The target is large ribosomal subunit protein uL29 from Candidatus Doudnabacteria: MATEFYQSVELRTKTPEQLQRILSERQEKYRHLRFKVSSREVKNHRELRYMRREIARIQTTLNQKRAGAQPAADATK

The starting binder is an antibody Fv, numbered sequentially along each chain: VH: EVQLVQSGAEVKKPGESLRISCKGSGYTSDDDYMTWVRQMPGKGLEWMGRIDPDDSETNYSPSFQGHVTISADKSISTAYLQWSSLKASDTAMYYCARGWLDRSYILDYWGQGTLVTVSS VL: DIQMTQSPSSLSASVGDRVTITCRASQSVDLRLNWYQQKPGKAPKLLIYAALALQSGVPSRFSGSGSGTDFTLTISSLQPEDFATYYCQQYYNPSSLTFGQGTKVEIK

A model of the two together, with the target as the first chain:
């Protein structure tokens, strides 16, 4: 099934606990895909790039919520 | 600037074959899926299917499976929509569309449309 | 397939009116819903993505709300250039996207 990446607006609706679960799942998928690409089982390098960007967005959103403050302004990257 | 430029209008007869094209520019060639959308005269938008130009993986709407062929040539940033035998009911405007980066199913770039007219 | 039903099918409104268009999904699509505007003879234009987010370059009078099965596009003060047909589109199932049937906004 094609991968559907979270946008920042979606992530902001999640609790820190939900974000941590999503982050862990995405990091595991990333490691698995990276292995397949390095072993040439899969050619699609675009997806690796998109997964890194998604993981970064999740980490940023999680850090903002954990700072004990309200979520920061909409930031993507 | 991202642009999608479609091939020109077509007037065809039932039973003829046709391939229309959608050429992208202004982005890296491997960025996103390409989607085809039909709009029959006076009607709404219908998703036909999409292709990943990187590996040619396709998905079709059930309504279009077996009736059209979607293909791509990544080397020239072009996607195609093809009929082996046109029907009068294929008369419609056909759009290509795509997302940007990891927004593959959020269609923020659209071609200008290709009008296909199929009449005896 | 996830059916998308828009309401109303058409409406008439005056410049300055607040316009509300709804979209209902036959099953939950989470926040995975887009809104498009289409003017006659033109390609559709993305307005709102992920139910809530305003696309770059779209006037702030447009807003989206909802999640799950019920979604709303709102135009806070209708402008002459807003007379068009509006479509919702779900992408919860990336293998089978679907559009709503459209809502035509006409001048009163």
């Amino acid at each position: 099934m094609a991968t559907e990446f979270y946008q920042s607006v979606e992530l902001r609706t999640k609790t820190p606990e939900q974000l941590q679960r999503i982050l862990s799942e995405r990091q595991e998928k990333y490691r698995h895909l990276r292995f397949k690409v390095s072993s040439r089982e899969v050619k699609n390098h675009r997806e690796l790039r998109y997964m890194r960007r998604e993981i970064a967005r999740i980490q940023t959103t999680l850090n903002q919520k954990r700072a004990g403050a309200q979520p920061a302004a909409d930031a993507t990257k | 600037e991202v642009q999608l430029v479609q091939s020109g209008a077509e007037v065809k007869k039932p039973g003829e074959s046709l391939r229309i094209s959608c050429k992208g520019s202004g982005y890296t060639s491997d960025d996103d899926y390409m989607t085809w959308v039909r709009q029959m005269p006076g009607k709404g938008l219908e998703w036909m299917g999409r292709i990943d130009p990187d590996d040619s993986e396709t998905n079709y709407s059930p309504s279009f499976q077996g009736h059209v062929t979607i293909s791509a040539d990544k080397s020239i940033s072009t996607a195609y929509l093809q009929w082996s035998s046109l029907k009068a009911s294929d008369t419609a405007m056909y759009y290509c569309a795509r997302g940007w980066l990891d927004r593959s199913y959020i269609l923020d770039y659209w071609g200008q449309g290709t009008l296909v007219t199929v009449s005896s | 397939d996830i059916q998308m039903t828009q309401s109303p099918s058409s409406l008439s409104a005056s410049v300055g009116d607040r316009v509300t268009i709804t979209c209902r999904a036959s099953q939950s699509v989470d926040l995975r819903l887009n809104w498009y505007q289409q003017k006659p003879g033109k390609a559709p234009k993305l307005l709102i993505y992920a139910a809530l987010a305003l696309q770059s370059g779209v006037p702030s009078r447009f807003s989206g709300s909802g999640s799950g099965t019920d979604f709303t596009l709102t135009i806070s003060s209708l402008q002459p250039e807003d007379f068009a047909t509006y479509y919702c589109q779900q992408y919860y199932n990336p293998s089978s996207l679907t559009f709503g049937q459209g809502t035509k906004v006409e001048i009163k």

The site spans the target's N-terminal region, from Met1 to Lys14, and a helical face running from Arg46 to Arg57. All structures and binding outcomes here come from computational prediction, not from measurement. Each candidate is built on the best design so far, and its substitutions carry forward only if it improves on that design.

## Candidate 1

Heavy-chain Asp52 forms a salt bridge with the target's Arg46, and light-chain Tyr91 rests against its Glu4. With heavy-chain Asp52Glu/light-chain Tyr91Arg, does predicted binding go down?

Result: Yes, it drops. Arg91 pairs with the target's Glu4 and Glu10, but Glu52 leaves Arg46 for a hydrogen bond to the Met1 backbone. Heavy-chain Asp31 also loses Arg46, and heavy-chain Arg103 loses Gln7. The new charge pairs apparently do not repay these losses.

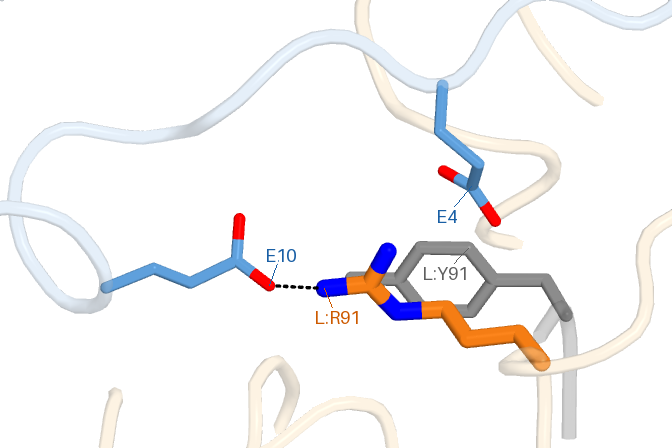
Light-chain Tyr91Arg beside target Glu4 and Glu10, with the old side chain gray, the new one orange and the target's residues blue. These views use one predicted model apiece and draw its polar contacts as dashes; some don't hold up in repeat predictions, and the text doesn't count them.

## Candidate 2

In CDR-H1, heavy-chain Asp31 makes a backbone hydrogen bond with the target's Arg46, while in CDR-H2, Asp54 grazes Lys43, Asn44 and Arg46. Does Asp31Trp/Asp54Gly undermine the modelled binding?

Result: No, it keeps pace. Trp31 lies against Arg46, and Gly54 makes no lasting contact. Packing may compensate for the lost hydrogen bond.

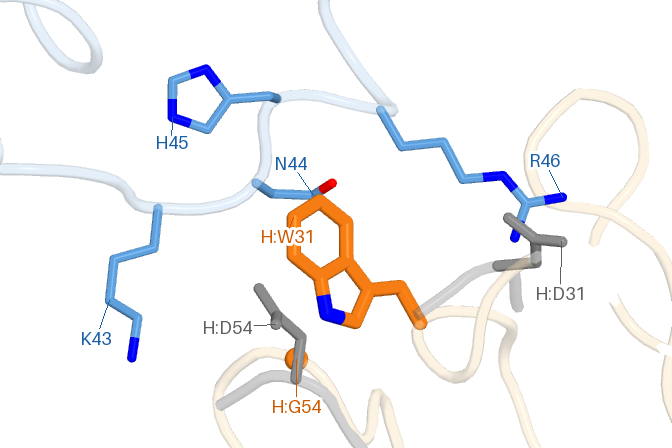
Heavy-chain Asp31Trp/Asp54Gly near target Lys43 to Arg46, with the old binder laid onto the new pose.

## Candidate 3

Heavy-chain Tyr33 only brushes the target's Ala2 and Arg46. Is Tyr33Gly a predicted gain, loss or wash?

Result: A wash. Gly33 has no stable contact, and heavy-chain Asp54 gains a salt bridge with the target's Arg46, while light-chain Asp30 comes close to the like-charged Glu10. The tyrosine seems to contribute little here.

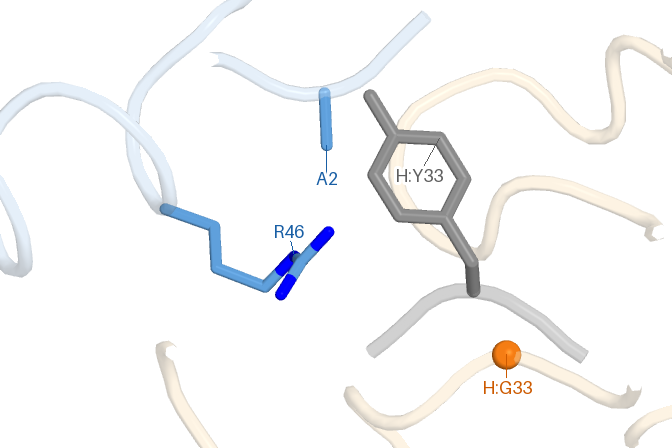
Heavy-chain Tyr33Gly near target Ala2 and Arg46.

## Candidate 4

Heavy-chain Tyr33Leu/Asp52Tyr replaces that same ring and the aspartate paired with the target's Arg46. Is this variant predicted to be a stronger binder?

Result: No, it is expected to bind about as well. Leu33 makes no lasting contact, and Tyr52 leans on Arg46. Heavy-chain Asp31 loses its bond to that arginine, but Asp54, Asp55 and Glu57 form salt bridges with it. Neighboring acids can apparently cover for Asp52.

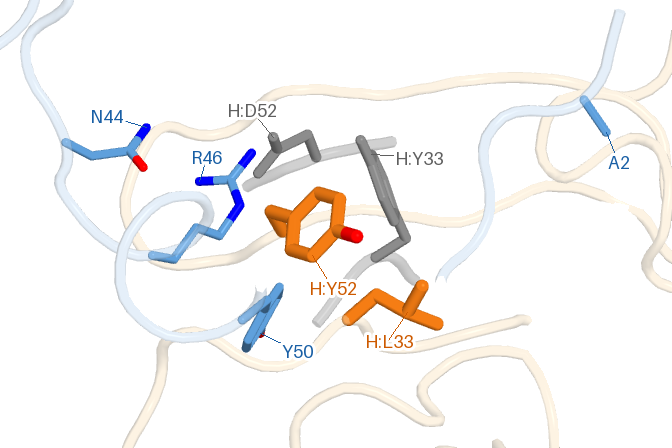
Heavy-chain Tyr33Leu/Asp52Tyr near target Ala2, Asn44, Arg46 and Tyr50.

## Candidate 5

Light-chain Tyr49, a framework residue, sits against the target's Gln7, and light-chain Tyr91 against Glu4. Is weaker binding predicted for Tyr49His/Tyr91Phe?

Result: Yes, weaker binding is predicted. Neither new ring keeps a stable contact. Light-chain Ala50 picks up the target's Gln7, but heavy-chain Arg103 loses it and heavy-chain Asp102 loses Phe5. One or both tyrosines probably help seat the N-terminal region.

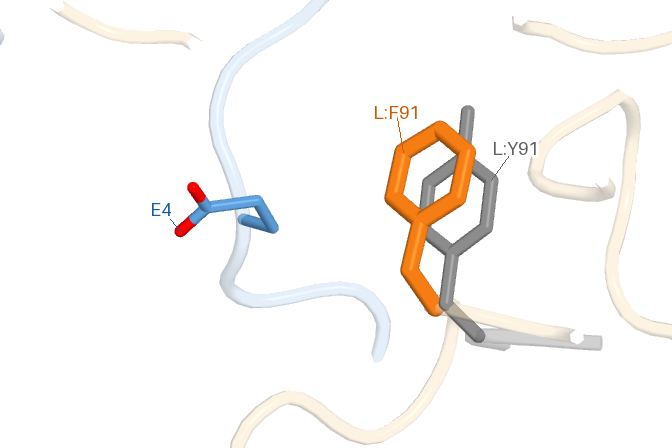
Light-chain Tyr91Phe beside target Glu4.

## Candidate 6

Heavy-chain Leu101, in CDR-H3, makes a backbone hydrogen bond with the target's Tyr50. Does Leu101Ile lower predicted binding?

Result: No, it holds steady. Ile101 trades that bond for packing against Tyr50 and Arg53. Heavy-chain Asp32, Asp54 and Ser104 gain contacts with the target's Tyr50, Arg46 and Glu4, respectively. The contacts do not explain why these additions bring no benefit.

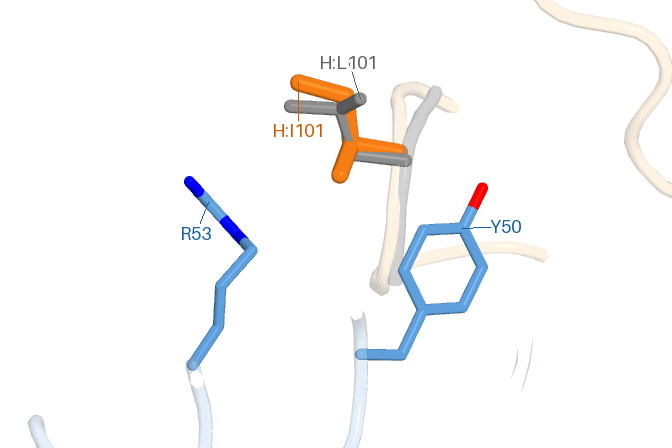
Heavy-chain Leu101Ile beside target Tyr50 and Arg53.

## Candidate 7

Heavy-chain Asp102 lies against the target's Phe5 and Tyr50 and forms a salt bridge with Arg57, while light-chain Tyr49 contacts Gln7. Does heavy-chain Asp102Leu/light-chain Tyr49Ile undermine the modelled binding?

Result: Yes, it undermines it. Leu102 keeps the aromatic contacts and adds Arg53 and a backbone hydrogen bond with Gln7, but it cannot pair with Arg57. Ile49 merely skims Val9, and heavy-chain Arg103 loses Gln7. The missing charge, the missing tyrosine or both could be responsible.

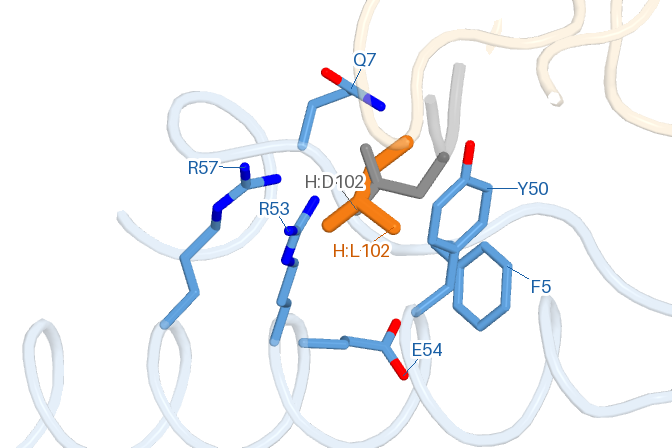
Heavy-chain Asp102Leu among target Phe5, Gln7, Tyr50, Arg53 and Arg57.

## Candidate 8

Heavy-chain Asp54Glu/Asp102Glu lengthens two acids, one loosely near the target's Lys43, Asn44 and Arg46, the other engaging Phe5, Tyr50 and Arg57. Is the prediction a gain, a loss or a wash?

Result: A wash. Glu54 meets Asn44, while Glu102 keeps the aspartate's contacts and adds a salt bridge with Arg53. This arginine-rich face seems to accept an acid of either length.

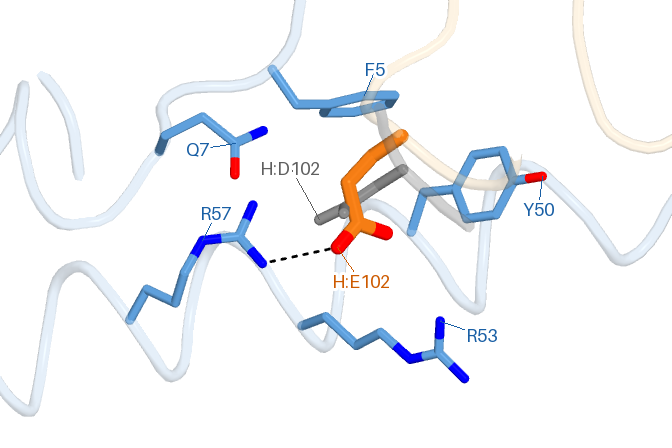
Heavy-chain Asp102Glu among target Phe5, Tyr50, Arg53 and Arg57.

## Candidate 9

Heavy-chain Tyr105, in CDR-H3, has only glancing contact with the target's Ala2, Thr3 and Glu4. Is the Tyr105Ser variant predicted to be a stronger binder?

Result: Yes, it is predicted to be stronger, and it becomes the best design so far. Ser105 makes both side-chain and backbone hydrogen bonds with Glu4. A small hydroxyl-bearing residue probably reaches the glutamate in a way the bulky ring cannot.

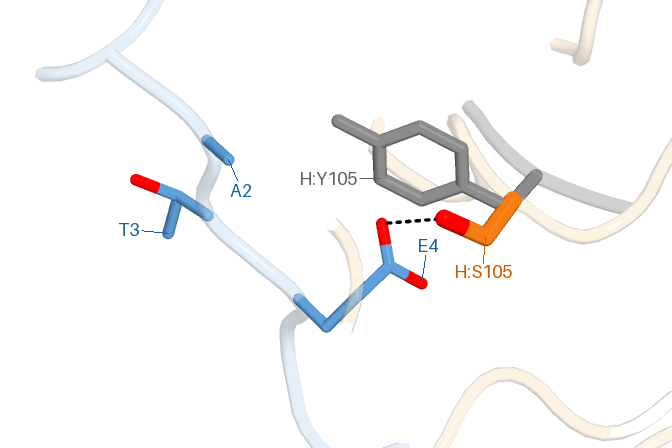
Heavy-chain Tyr105Ser beside target Ala2, Thr3 and Glu4.

## Candidate 10

Heavy-chain Leu101 has its backbone hydrogen bond with the target's Tyr50, and light-chain Ala53, in CDR-L2, touches Val9. Is weaker binding expected from heavy-chain Leu101Tyr/light-chain Ala53Gly?

Result: No, better binding is expected, and both substitutions carry forward. Tyr101 keeps the bond and also packs against Tyr50 and Arg53. Gly53 hardly reaches Val9, which light-chain Tyr49 now contacts. The broad ring plausibly covers the helix better, though this candidate cannot separate the two effects.

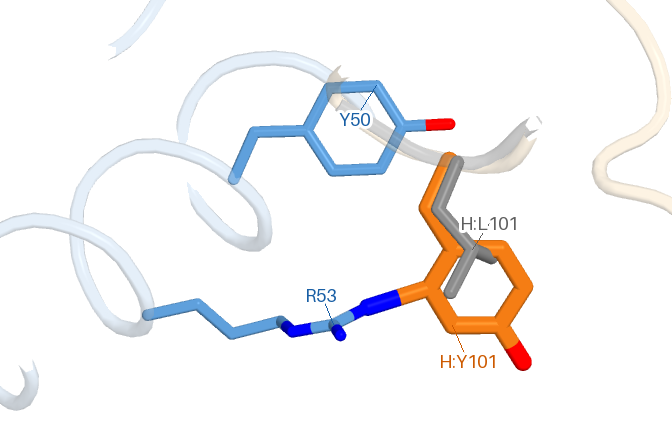
Heavy-chain Leu101Tyr beside target Tyr50 and Arg53.

## Candidate 11

Heavy-chain Asp102 engages the target's Phe5, Tyr50 and Arg57. Light-chain Arg32, in CDR-L1, lies against Glu4 and Glu10 and forms a salt bridge with the latter. With heavy-chain Asp102Glu/light-chain Arg32Ile, does predicted binding go down?

Result: Yes, it drops sharply. Glu102 again keeps its partners and adds Arg53, but Ile32 contacts only Thr3, and heavy-chain Tyr101 loses its bond with Tyr50. Since Glu102 is tolerated in candidate 8, the likelier cause is removing the positive charge beside the target's glutamates.

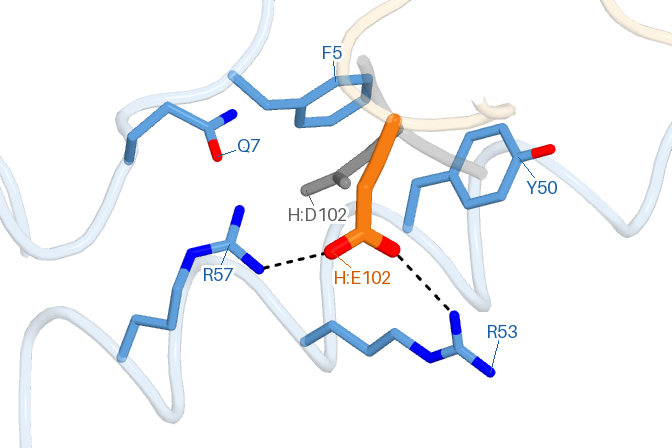
Heavy-chain Asp102Glu with target Phe5, Tyr50, Arg53 and Arg57.

## Candidate 12

Heavy-chain Arg103, in CDR-H3, rests against the target's Gln7. Does Arg103Gly undermine the modelled binding?

Result: Yes, severely. The prediction no longer places the antibody reliably, so no new contacts can be read. The Gln7 contact alone hardly explains so large an effect; glycine may also make the loop too flexible.

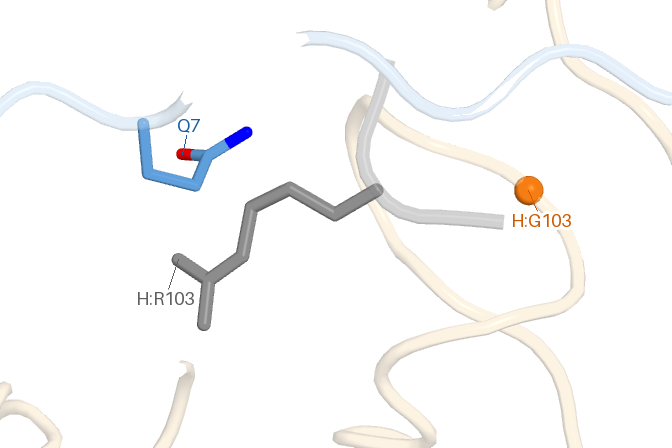
Heavy-chain Arg103Gly near target Gln7, with the variant laid onto the earlier design's pose.

## Candidate 13

Light-chain Leu31 nestles against the target's Glu10 and Thr13, and light-chain Arg32 engages Glu4 and Glu10. Is Leu31Asp/Arg32Lys a predicted gain, loss or wash?

Result: A large loss, with no trustworthy binding arrangement. Asp31 would put a negative charge beside Glu10, and lysine lacks arginine's broad hydrogen-bonding group. Either could contribute.

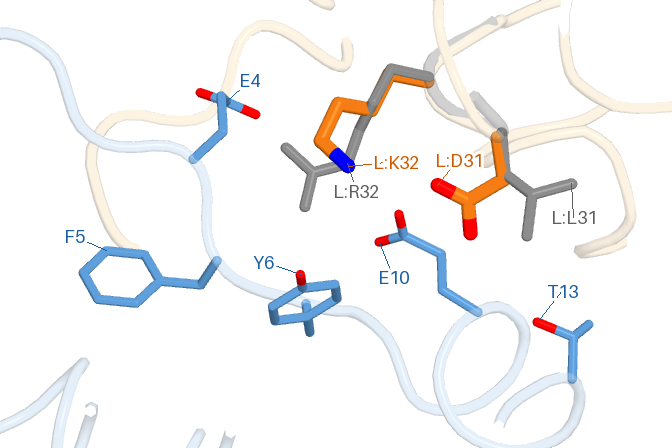
Light-chain Leu31Asp/Arg32Lys near target Glu4, Glu10 and Thr13, with the variant laid onto the earlier design's pose.

## Candidate 14

In the best design so far, heavy-chain Tyr33 brushes the target's Met1 and Arg46, and heavy-chain Ser104 hydrogen-bonds with Glu4. Is the Tyr33Phe/Ser104Pro variant predicted to be a stronger binder?

Result: Yes, it is predicted to be stronger, and both substitutions are kept. Phe33 settles against Ala2, and Pro104 against Ala2, Thr3 and Glu4. Heavy-chain Asp30 replaces Asp31 in bonding with the target's Arg46, and Asp31 engages Tyr50, while Tyr101 loses its Tyr50 bond and its Arg53 contact. Closer packing around the N-terminus or a stiffer loop may explain the gain, but neither substitution is tested alone.

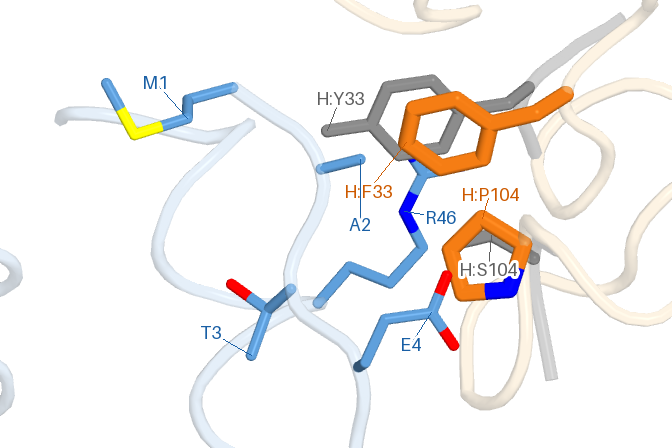
Heavy-chain Tyr33Phe/Ser104Pro near target Met1 to Glu4 and Arg46.

## Candidate 15

Heavy-chain Phe33 contacts the target's Ala2, while light-chain Arg32 hydrogen-bonds to the Glu4 backbone and pairs with Glu10. Is weaker binding predicted for heavy-chain Phe33Val/light-chain Arg32Tyr?

Result: Yes, weaker binding is predicted. Val33 scarcely reaches Ala2, and Tyr32 only grazes Tyr6 and Glu10. The lost salt bridge is a likely cause, although the smaller side chain at heavy-chain 33 may share the blame.

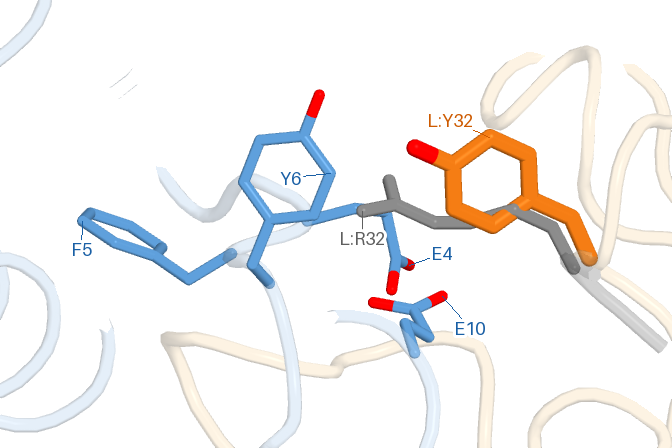
Light-chain Arg32Tyr near target Glu4, Tyr6 and Glu10.

## Candidate 16

Heavy-chain Arg103 touches the target's Gln7, and heavy-chain Pro104 lies along Ala2, Thr3 and Glu4. Does Arg103His/Pro104Lys lower predicted binding?

Result: No, it holds steady. His103 lightly touches Glu4 and Gln7, and Lys104 makes a backbone hydrogen bond with Glu4. Heavy-chain Phe33 loses Ala2, but Tyr101 bonds with the target's Glu47 and Ile106 takes up Gln7. These gains seem to offset the losses, so neither the arginine nor the proline appears indispensable.

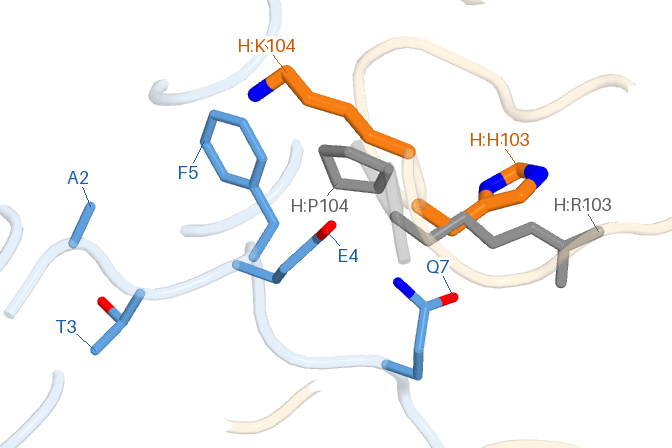
Heavy-chain Arg103His/Pro104Lys beside target Ala2 to Phe5 and Gln7.

## Candidate 17

Heavy-chain Tyr101 now packs against the target's Phe5, Arg46, Glu47 and Tyr50. Does Tyr101Leu, a return to the starting residue, undermine the modelled binding?

Result: Yes, it undermines it. Leu101 makes just a backbone hydrogen bond with Tyr50, and heavy-chain Asp30 and Asp31 lose their hold on the target's Arg46 and Tyr50. This lone substitution shows that tyrosine is favored over leucine here, probably because its ring spans both parts of the site.

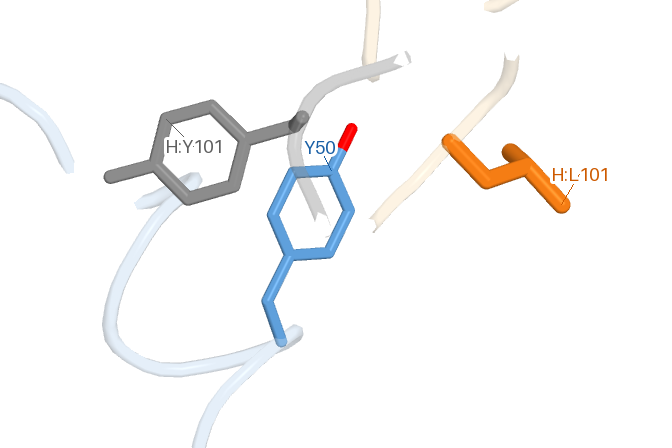
Heavy-chain Tyr101Leu beside target Tyr50, with the old binder laid onto the new pose.

## The final design

The best design overall is candidate 14, which carries heavy-chain Tyr33Phe/Leu101Tyr/Ser104Pro/Tyr105Ser and light-chain Ala53Gly. It is predicted to bind far better than the starting antibody, with a confidently modelled interface.

Its sequence is: VH: EVQLVQSGAEVKKPGESLRISCKGSGYTSDDDFMTWVRQMPGKGLEWMGRIDPDDSETNYSPSFQGHVTISADKSISTAYLQWSSLKASDTAMYYCARGWYDRPSILDYWGQGTLVTVSS VL: DIQMTQSPSSLSASVGDRVTITCRASQSVDLRLNWYQQKPGKAPKLLIYAALGLQSGVPSRFSGSGSGTDFTLTISSLQPEDFATYYCQQYYNPSSLTFGQGTKVEIK

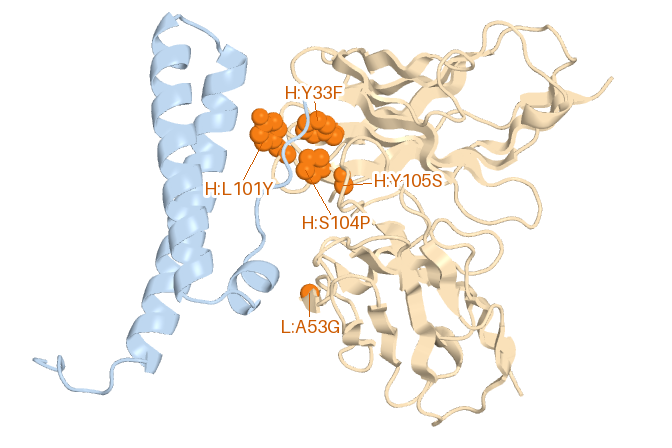
The whole final complex, with the target pale blue, the binder pale orange and the side chains that differ from the start as orange spheres.

## What this target wants

The predictions favor a CDR-H3 that links the target's N-terminal region to its helical face. That means tyrosine at heavy-chain 101 against Phe5 and Tyr50, an acid at 102 facing Arg57, and serine at 105 to hydrogen-bond with Glu4. Heavy-chain Phe33 and Pro104 together suit the N-terminus, though the loop also accepts His103 with Lys104. The heavy-chain residues around the target's Arg46 appear more interchangeable.

On the light chain, the predictions favor keeping Leu31 and Arg32 beside the target's Glu10, Tyr49 against Gln7, and Tyr91 against Glu4. Every candidate that replaces one of these fares worse, although each includes a second substitution.

The changes to avoid most are glycine at heavy-chain 103, loss of light-chain Arg32 and, less certainly, an acid at light-chain 31. Extra salt bridges alone do not ensure better predicted binding, especially when existing contacts are lost along the way.